# Shaping a minibinder for a Veillonella nucleotidyltransferase domain protein

The surface this binder covers spans helices, strands and loops, mixing acidic side chains with methionine, leucine and aromatic rings. It belongs to the target, a polymerase beta nucleotidyltransferase domain-containing protein from Veillonella.

Target sequence: MVKFNTSQKEITLEEIQNITTPLFKKYGFKSAYLFGYYASNTTIIDIDIEFMVEDSDKTEELDMLDWYDMIDDFEHTLQLPCQITDIDILKSDNHNYLKKKYYDKSILIYKEN

The 65-residue minibinder meets it mainly through helices 1 and 3.

Starting binder sequence: MAKKKLTAKEVRDWVFDFFADRVNNGGDVPTESDLPELREDAEEYDVNVDDFIKAFKLARRLYLR

This is the structural model for those sequences.
């Protein structure tokens, strides 16, 4: 496992994917997408790495303590701050604003077998 | 009454629905001045107020950029 120790670190999409694939599998997510700055390959530093996930029955049952323990696990492993939210938000008819904003800027980085 | 325990997904769904309702009805993206409204409902649940604030900040970041 590679740990990044940086205050101004550039990280590649391949590195993010390699580091996070075992984590998404460990927690049992069905899929994960990278979005925002890191998906668009822009150089805006100080932005959290932003993932959107497809939940499983297992991950839907996490309470808030478990969820933020998981976020800490991701951040410790990546050595970078990150955020995780649900891809289902982008699929909701009520969330067309976010869908238009983010749909074309998401990159699939993990899918369970 | 006994507090209902929320899952992490239910908290996220609640916060994002709050934002969507505001924006769908032509309102501005929620700001810190809207936190008291959201926090009032959180006291009915077995969830830390700081967890709602974290979800609120995430939703706001996504709506703004």

All structures and binding changes here come from a computer model's assessment of predicted interfaces, not from measurement. Each mutant carries replacements in the binder and is compared with the working design, the best so far.

## 1. R65Q

What happens when the arginine ending the binder's tail becomes glutamine?

Result: Predicted binding is much weaker, so R65 stays. The arginine only grazes target K101 and Y102, yet the mutant cannot be placed reliably on the target. Such light contacts do not explain the loss, though removing positive charge near an acidic surface may contribute.

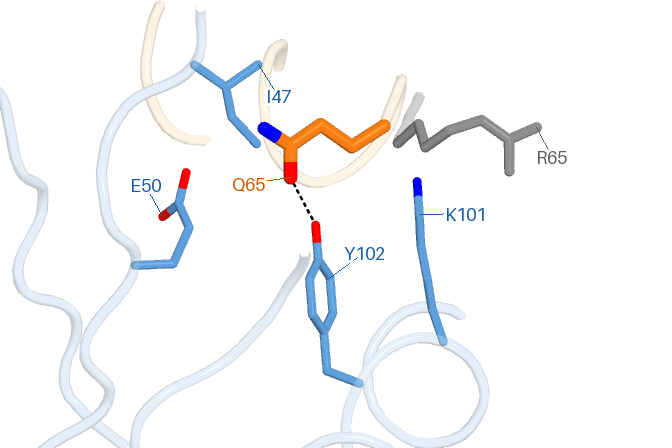
R65Q is shown with the old side chain in gray, the new one in orange, and target I47, E50, K101 and Y102 in blue. Each close-up shows one of several predicted models, with close polar atoms joined by dashes; only those that persist from model to model count as bonds in the text.

## 2. L58I and L62D

How does helix 3 respond when two leucines become isoleucine and aspartate?

Result: The pair is predicted to destabilize the complex and is dropped. Binder L58 rests against target Q83, while binder L62 meets target F35 and Y102. The mutant's binding position is uncertain. A carboxylate among aromatic rings is plausibly costly, but neither replacement is tested alone.

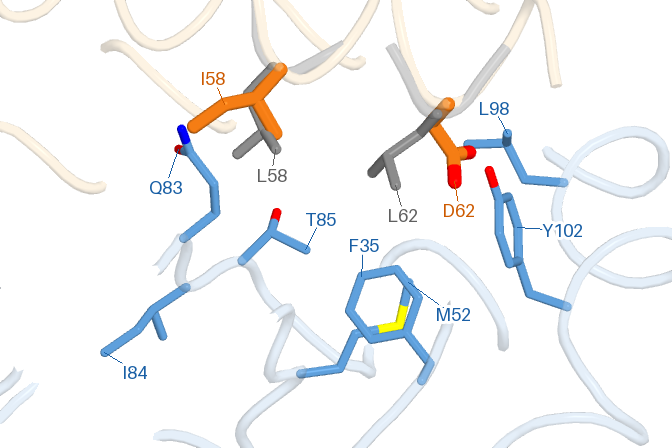
L58I and L62D appear with target F35, M52, Q83, L98 and Y102.

## 3. R61I

What does isoleucine do in place of this helix 3 arginine?

Result: The mutant is predicted to bind much more weakly, and R61 remains. The arginine forms a salt bridge with target E50, which a short hydrocarbon cannot reproduce. That may be why no dependable bound arrangement emerges.

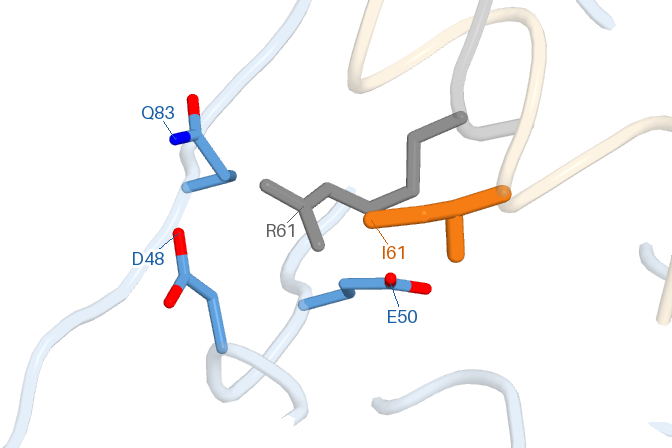
R61I is drawn beside target D48, E50 and Q83.

## 4. R12M

How does exchanging a helix 1 arginine for methionine affect binding?

Result: The replacement is predicted to be neutral and is not adopted. Salt bridges to target D55 and D86 disappear, but methionine still leans on target W67. A close approach between like charges, binder D13 and target D86, also goes. A long side chain against the tryptophan may matter more here than charge.

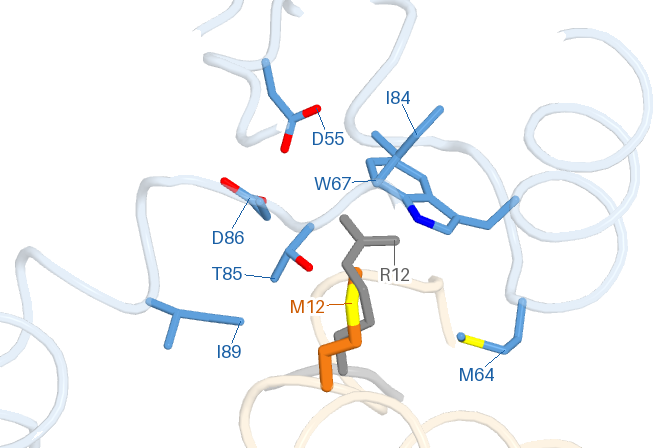
R12M is shown among target D55, M64, W67 and D86.

## 5. K9H

What follows when a lysine early in helix 1 becomes histidine?

Result: This is predicted to be strongly deleterious, so K9 is retained. Lysine lies along target E60 and pairs its charge with target D86 and D88, whereas the mutant has no convincing placement. Histidine, shorter and mostly uncharged, probably serves this acidic cluster poorly.

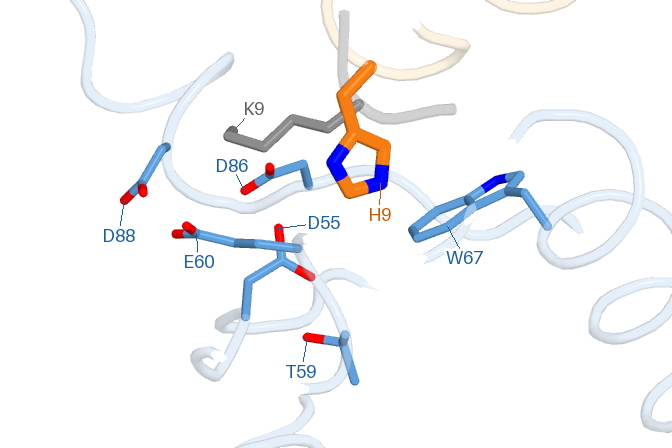
K9H appears with target D55, E60, D86 and D88.

## 6. K54E and L62Y

What comes of combining a charge reversal and an added aromatic ring on helix 3?

Result: Predicted binding is far weaker, and both are discarded. Binder K54 originally touches target Y68, and binder L62 sits against target F35 and Y102. The mutant gives no trustworthy complex. Repulsion from the acidic target or crowding by tyrosine could be responsible.

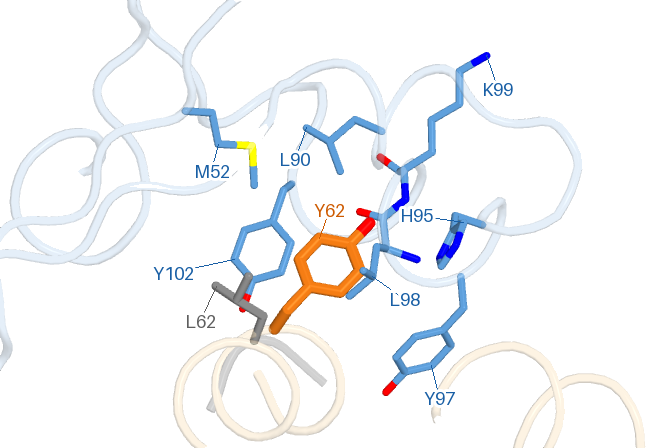
L62Y is drawn with target M52, Y97, L98 and Y102.

## 7. V11L

What does enlarging a helix 1 valine to leucine do?

Result: The mutant is predicted to bind much more tightly and becomes the working design. Leucine has less contact with target M64 than valine had, so direct packing does not explain the gain.

Nearby, binder K9 gains contact with target D55 and a salt bridge to target E60. Binder A8 trades its links to target L62 and W67 for target D63, and binder R12 loses its bridge to target D55. Helix 1 may be settling more favorably overall.

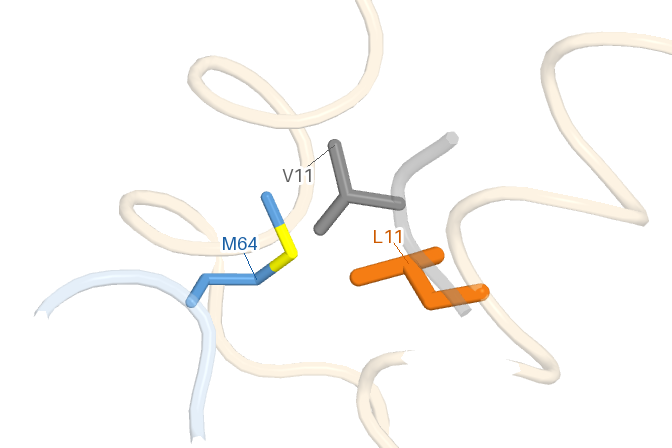
V11L is shown beside target M64.

## 8. Y63A and R65Q

How does the binder fare with alanine near the end of helix 3 and glutamine at the tail?

Result: Together they are predicted to destabilize the complex severely, and neither is kept. In the working design, Y63 nestles against target Y97 and L98, and binder R65 now forms a salt bridge with target E50. Losing the ring, the charge or both could explain why the mutant lacks a reliable fit.

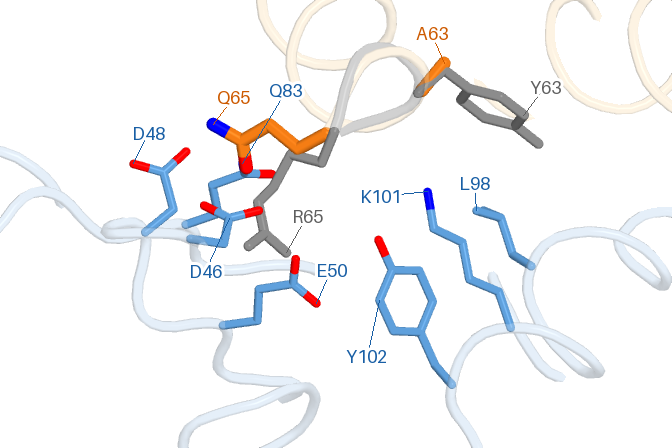
Y63A and R65Q appear with target E50, L98, K101 and Y102.

## 9. R65Q

What does the tail glutamine do alone, now that the binder carries L11?

Result: Predicted binding is again much weaker, leaving the working design unchanged. Binder Q65 keeps a backbone hydrogen bond to target K101 and touches target Y102, but the salt bridge to target E50 is gone. The binder shifts, and its K9 loses contact with target D55 and its bridge to target E60, suggesting that the cost spreads across the interface.

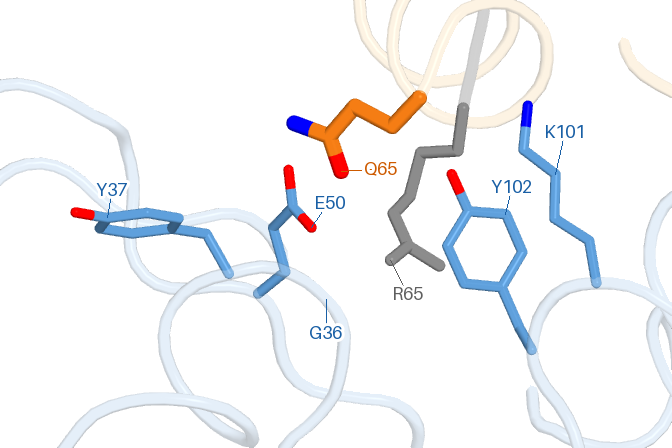
R65Q is drawn with target Y37, E50, K101 and Y102.

## 10. D13E and R65Q

What happens when the tail glutamine accompanies a longer acidic side chain on helix 1?

Result: This pair is predicted to be beneficial, and both enter the working design. Binder E13 rests on target I89, which aspartate only brushed. Binder Q65 gives up the salt bridge but hydrogen-bonds to target E50 and the backbone of target D48. It also lies against target I47 and D48, while its own backbone bonds to target Y37 and K101.

Only D13E separates this mutant from the previous one, so it makes the difference when Q65 is present, perhaps by seating the binder where the amide can find partners. Its effect without Q65 is untested.

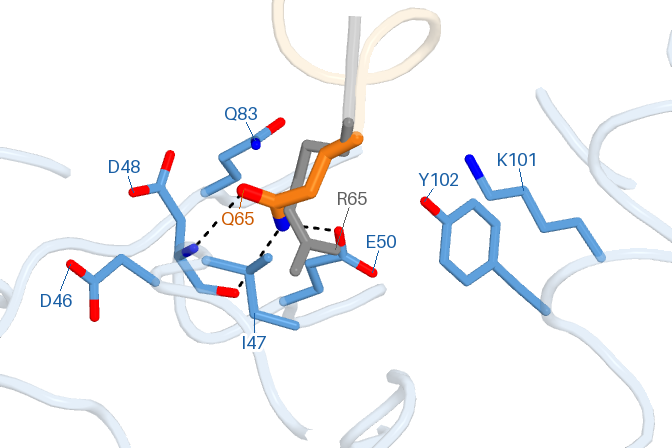
R65Q is shown among target I47, D48, E50 and K101.

## 11. F19V and A55V

What is the effect of placing a valine in both helix 1 and helix 3?

Result: The mutant is predicted to bind more weakly and is set aside. Binder position 19 makes no lasting target contact in either form. Binder A55 fits against target M64, but valine only skims target M64 and Y68, and neighboring binder K54 loses contacts with target M64, L65 and Y68. The added bulk may disturb this patch, though F19V could also contribute.

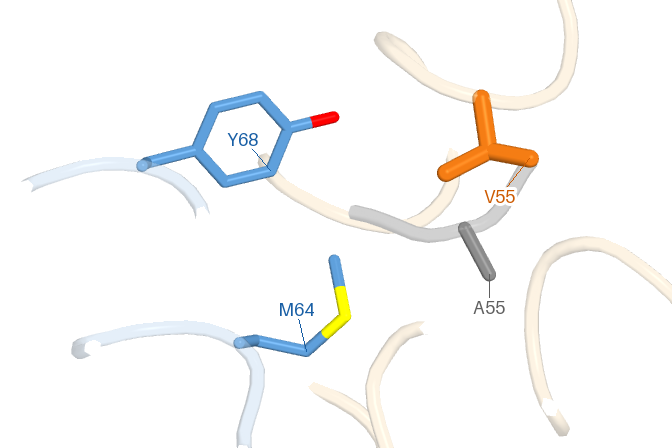
A55V appears beside target M64 and Y68.

## 12. Y63A

What happens when the helix 3 tyrosine alone is trimmed to alanine?

Result: The replacement is predicted to destabilize the complex greatly, so Y63 stays. Alanine still touches target Y97 but no longer reaches target L98. The binder moves, and its A20 parts from target H95. The ring probably braces the binder against this hydrophobic patch.

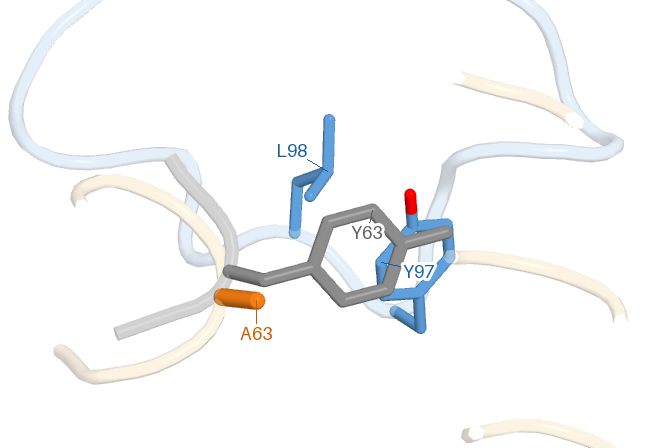
Y63A is drawn with target Y97 and L98.

## 13. R12T

How does threonine compare with arginine at this helix 1 position?

Result: Predicted binding is far weaker, and R12 is retained. Arginine stretches across target M64 and W67 and forms a salt bridge with target D86, while the mutant cannot be positioned with confidence. Since methionine is tolerated in the starting design, lost reach or threonine's poorer fit to a helix seems a likelier cause than lost charge alone.

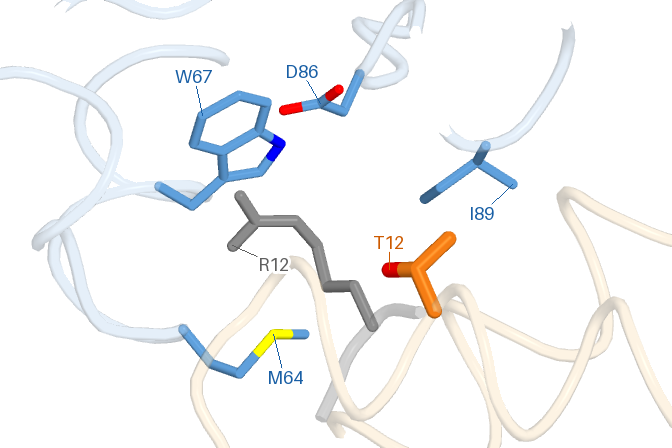
R12T is shown with target M64, W67, D86 and I89.

## 14. A55V

What does the helix 3 valine do without F19V?

Result: Alone it is also predicted to be deleterious, so A55 remains. Close contact with target M64 again gives way to glancing contact with target M64 and Y68. Binder R12 also loses target M64, and binder F16 loses target T85. A small side chain seems to let the surfaces meet better.

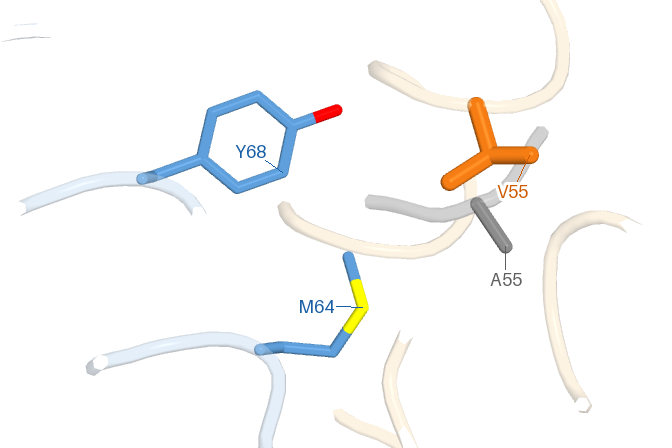
A55V is pictured next to target M64 and Y68.

## 15. G27E

What follows when a binder loop glycine becomes glutamate?

Result: Predicted binding is essentially unchanged, and the working design keeps G27. Neither residue engages the target consistently, which probably explains the tolerance. A hydrogen bond between binder D17 and target H95 disappears without evident cost.

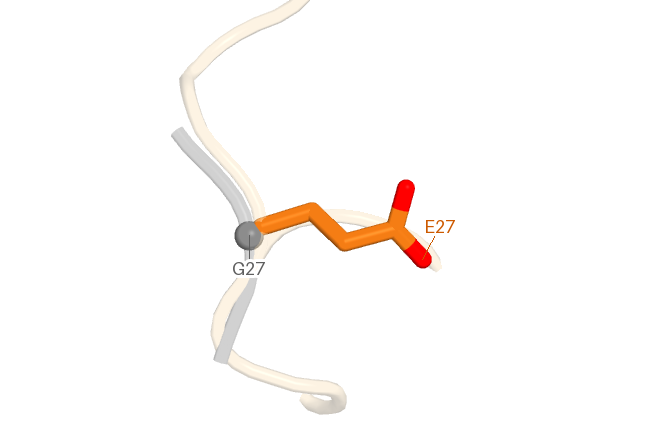
G27E is shown with no target residue near enough to draw.

## 16. R12T and R61K

What happens when arginines on helices 1 and 3 become threonine and lysine?

Result: The mutant is predicted to bind more weakly and is not carried forward. Binder T12 touches target I89 instead of target M64, W67 and D86. Binder K61 preserves the salt bridge that arginine now makes with target D48, but loses contact with target Q83. The penalty is milder than for R12T alone, a difference the contacts do not clearly explain.

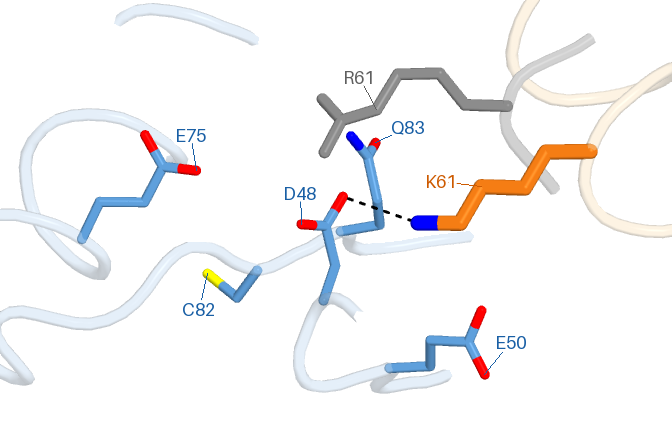
R61K appears with target D48, E50 and Q83.

## 17. K9Y and R12Y

How does helix 1 fare with tyrosines replacing two basic residues?

Result: The pair is predicted to be highly deleterious and is rejected. Binder K9 forms salt bridges with target D55, E60 and D88, and binder R12 with target D86. No credible bound structure emerges for the mutant. Bulky neutral rings presumably suit this acidic patch poorly, though their separate effects are unknown.

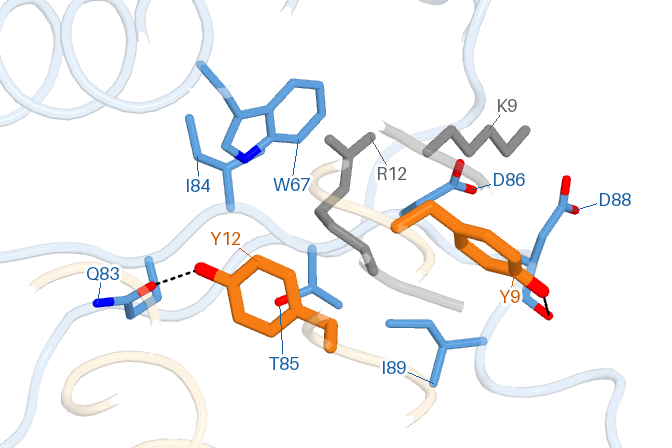
K9Y and R12Y are drawn with target W67, D86, D88 and I89.

## 18. R61Y

What does an aromatic ring do in place of the helix 3 arginine?

Result: Predicted binding is much weaker, so R61 stays. Tyrosine cannot supply the salt bridge to target D48, and the mutant's placement is unresolved. Together with the isoleucine and lysine mutants, this suggests that positive charge matters here.

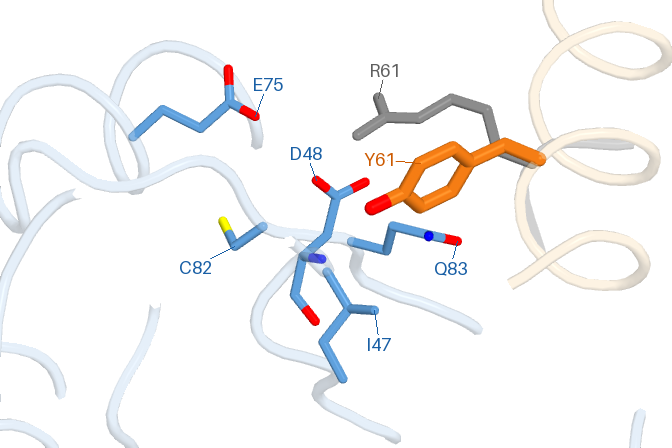
R61Y is shown with target I47, D48, E75 and Q83.

## What this target wants from a binder

The best design overall carries V11L, D13E and R65Q. It has a confidently modelled interface and is predicted to bind much more tightly than the start.

Final binder sequence: MAKKKLTAKELREWVFDFFADRVNNGGDVPTESDLPELREDAEEYDVNVDDFIKAFKLARRLYLQ

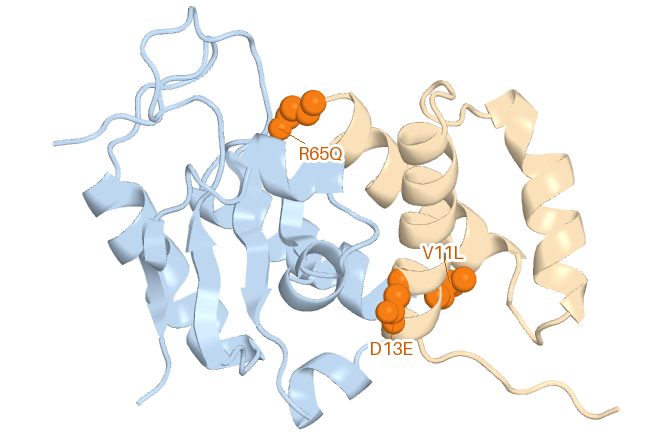
The whole final complex shows the target in pale blue, the binder in pale orange and the side chains that differ from the start as orange spheres.

On binder helix 1, the predictions favor lysine at 9 for target D55, E60 and D88, leucine at 11, and a long, flexible side chain at 12 against target W67. On helix 3, they favor small alanine at 55 beside target M64, positive charge at 61 near target D48, and tyrosine at 63 against target Y97 and L98. Binder K54, L58 and L62 also appear worth keeping, although they are changed only in pairs. At the tail, hydrogen-bonding Q65 is favored only alongside binder E13.

The predictions argue against removing the charge at binder positions 9 and 61, putting short branched residues at 12 or 55, and stripping the ring from 63.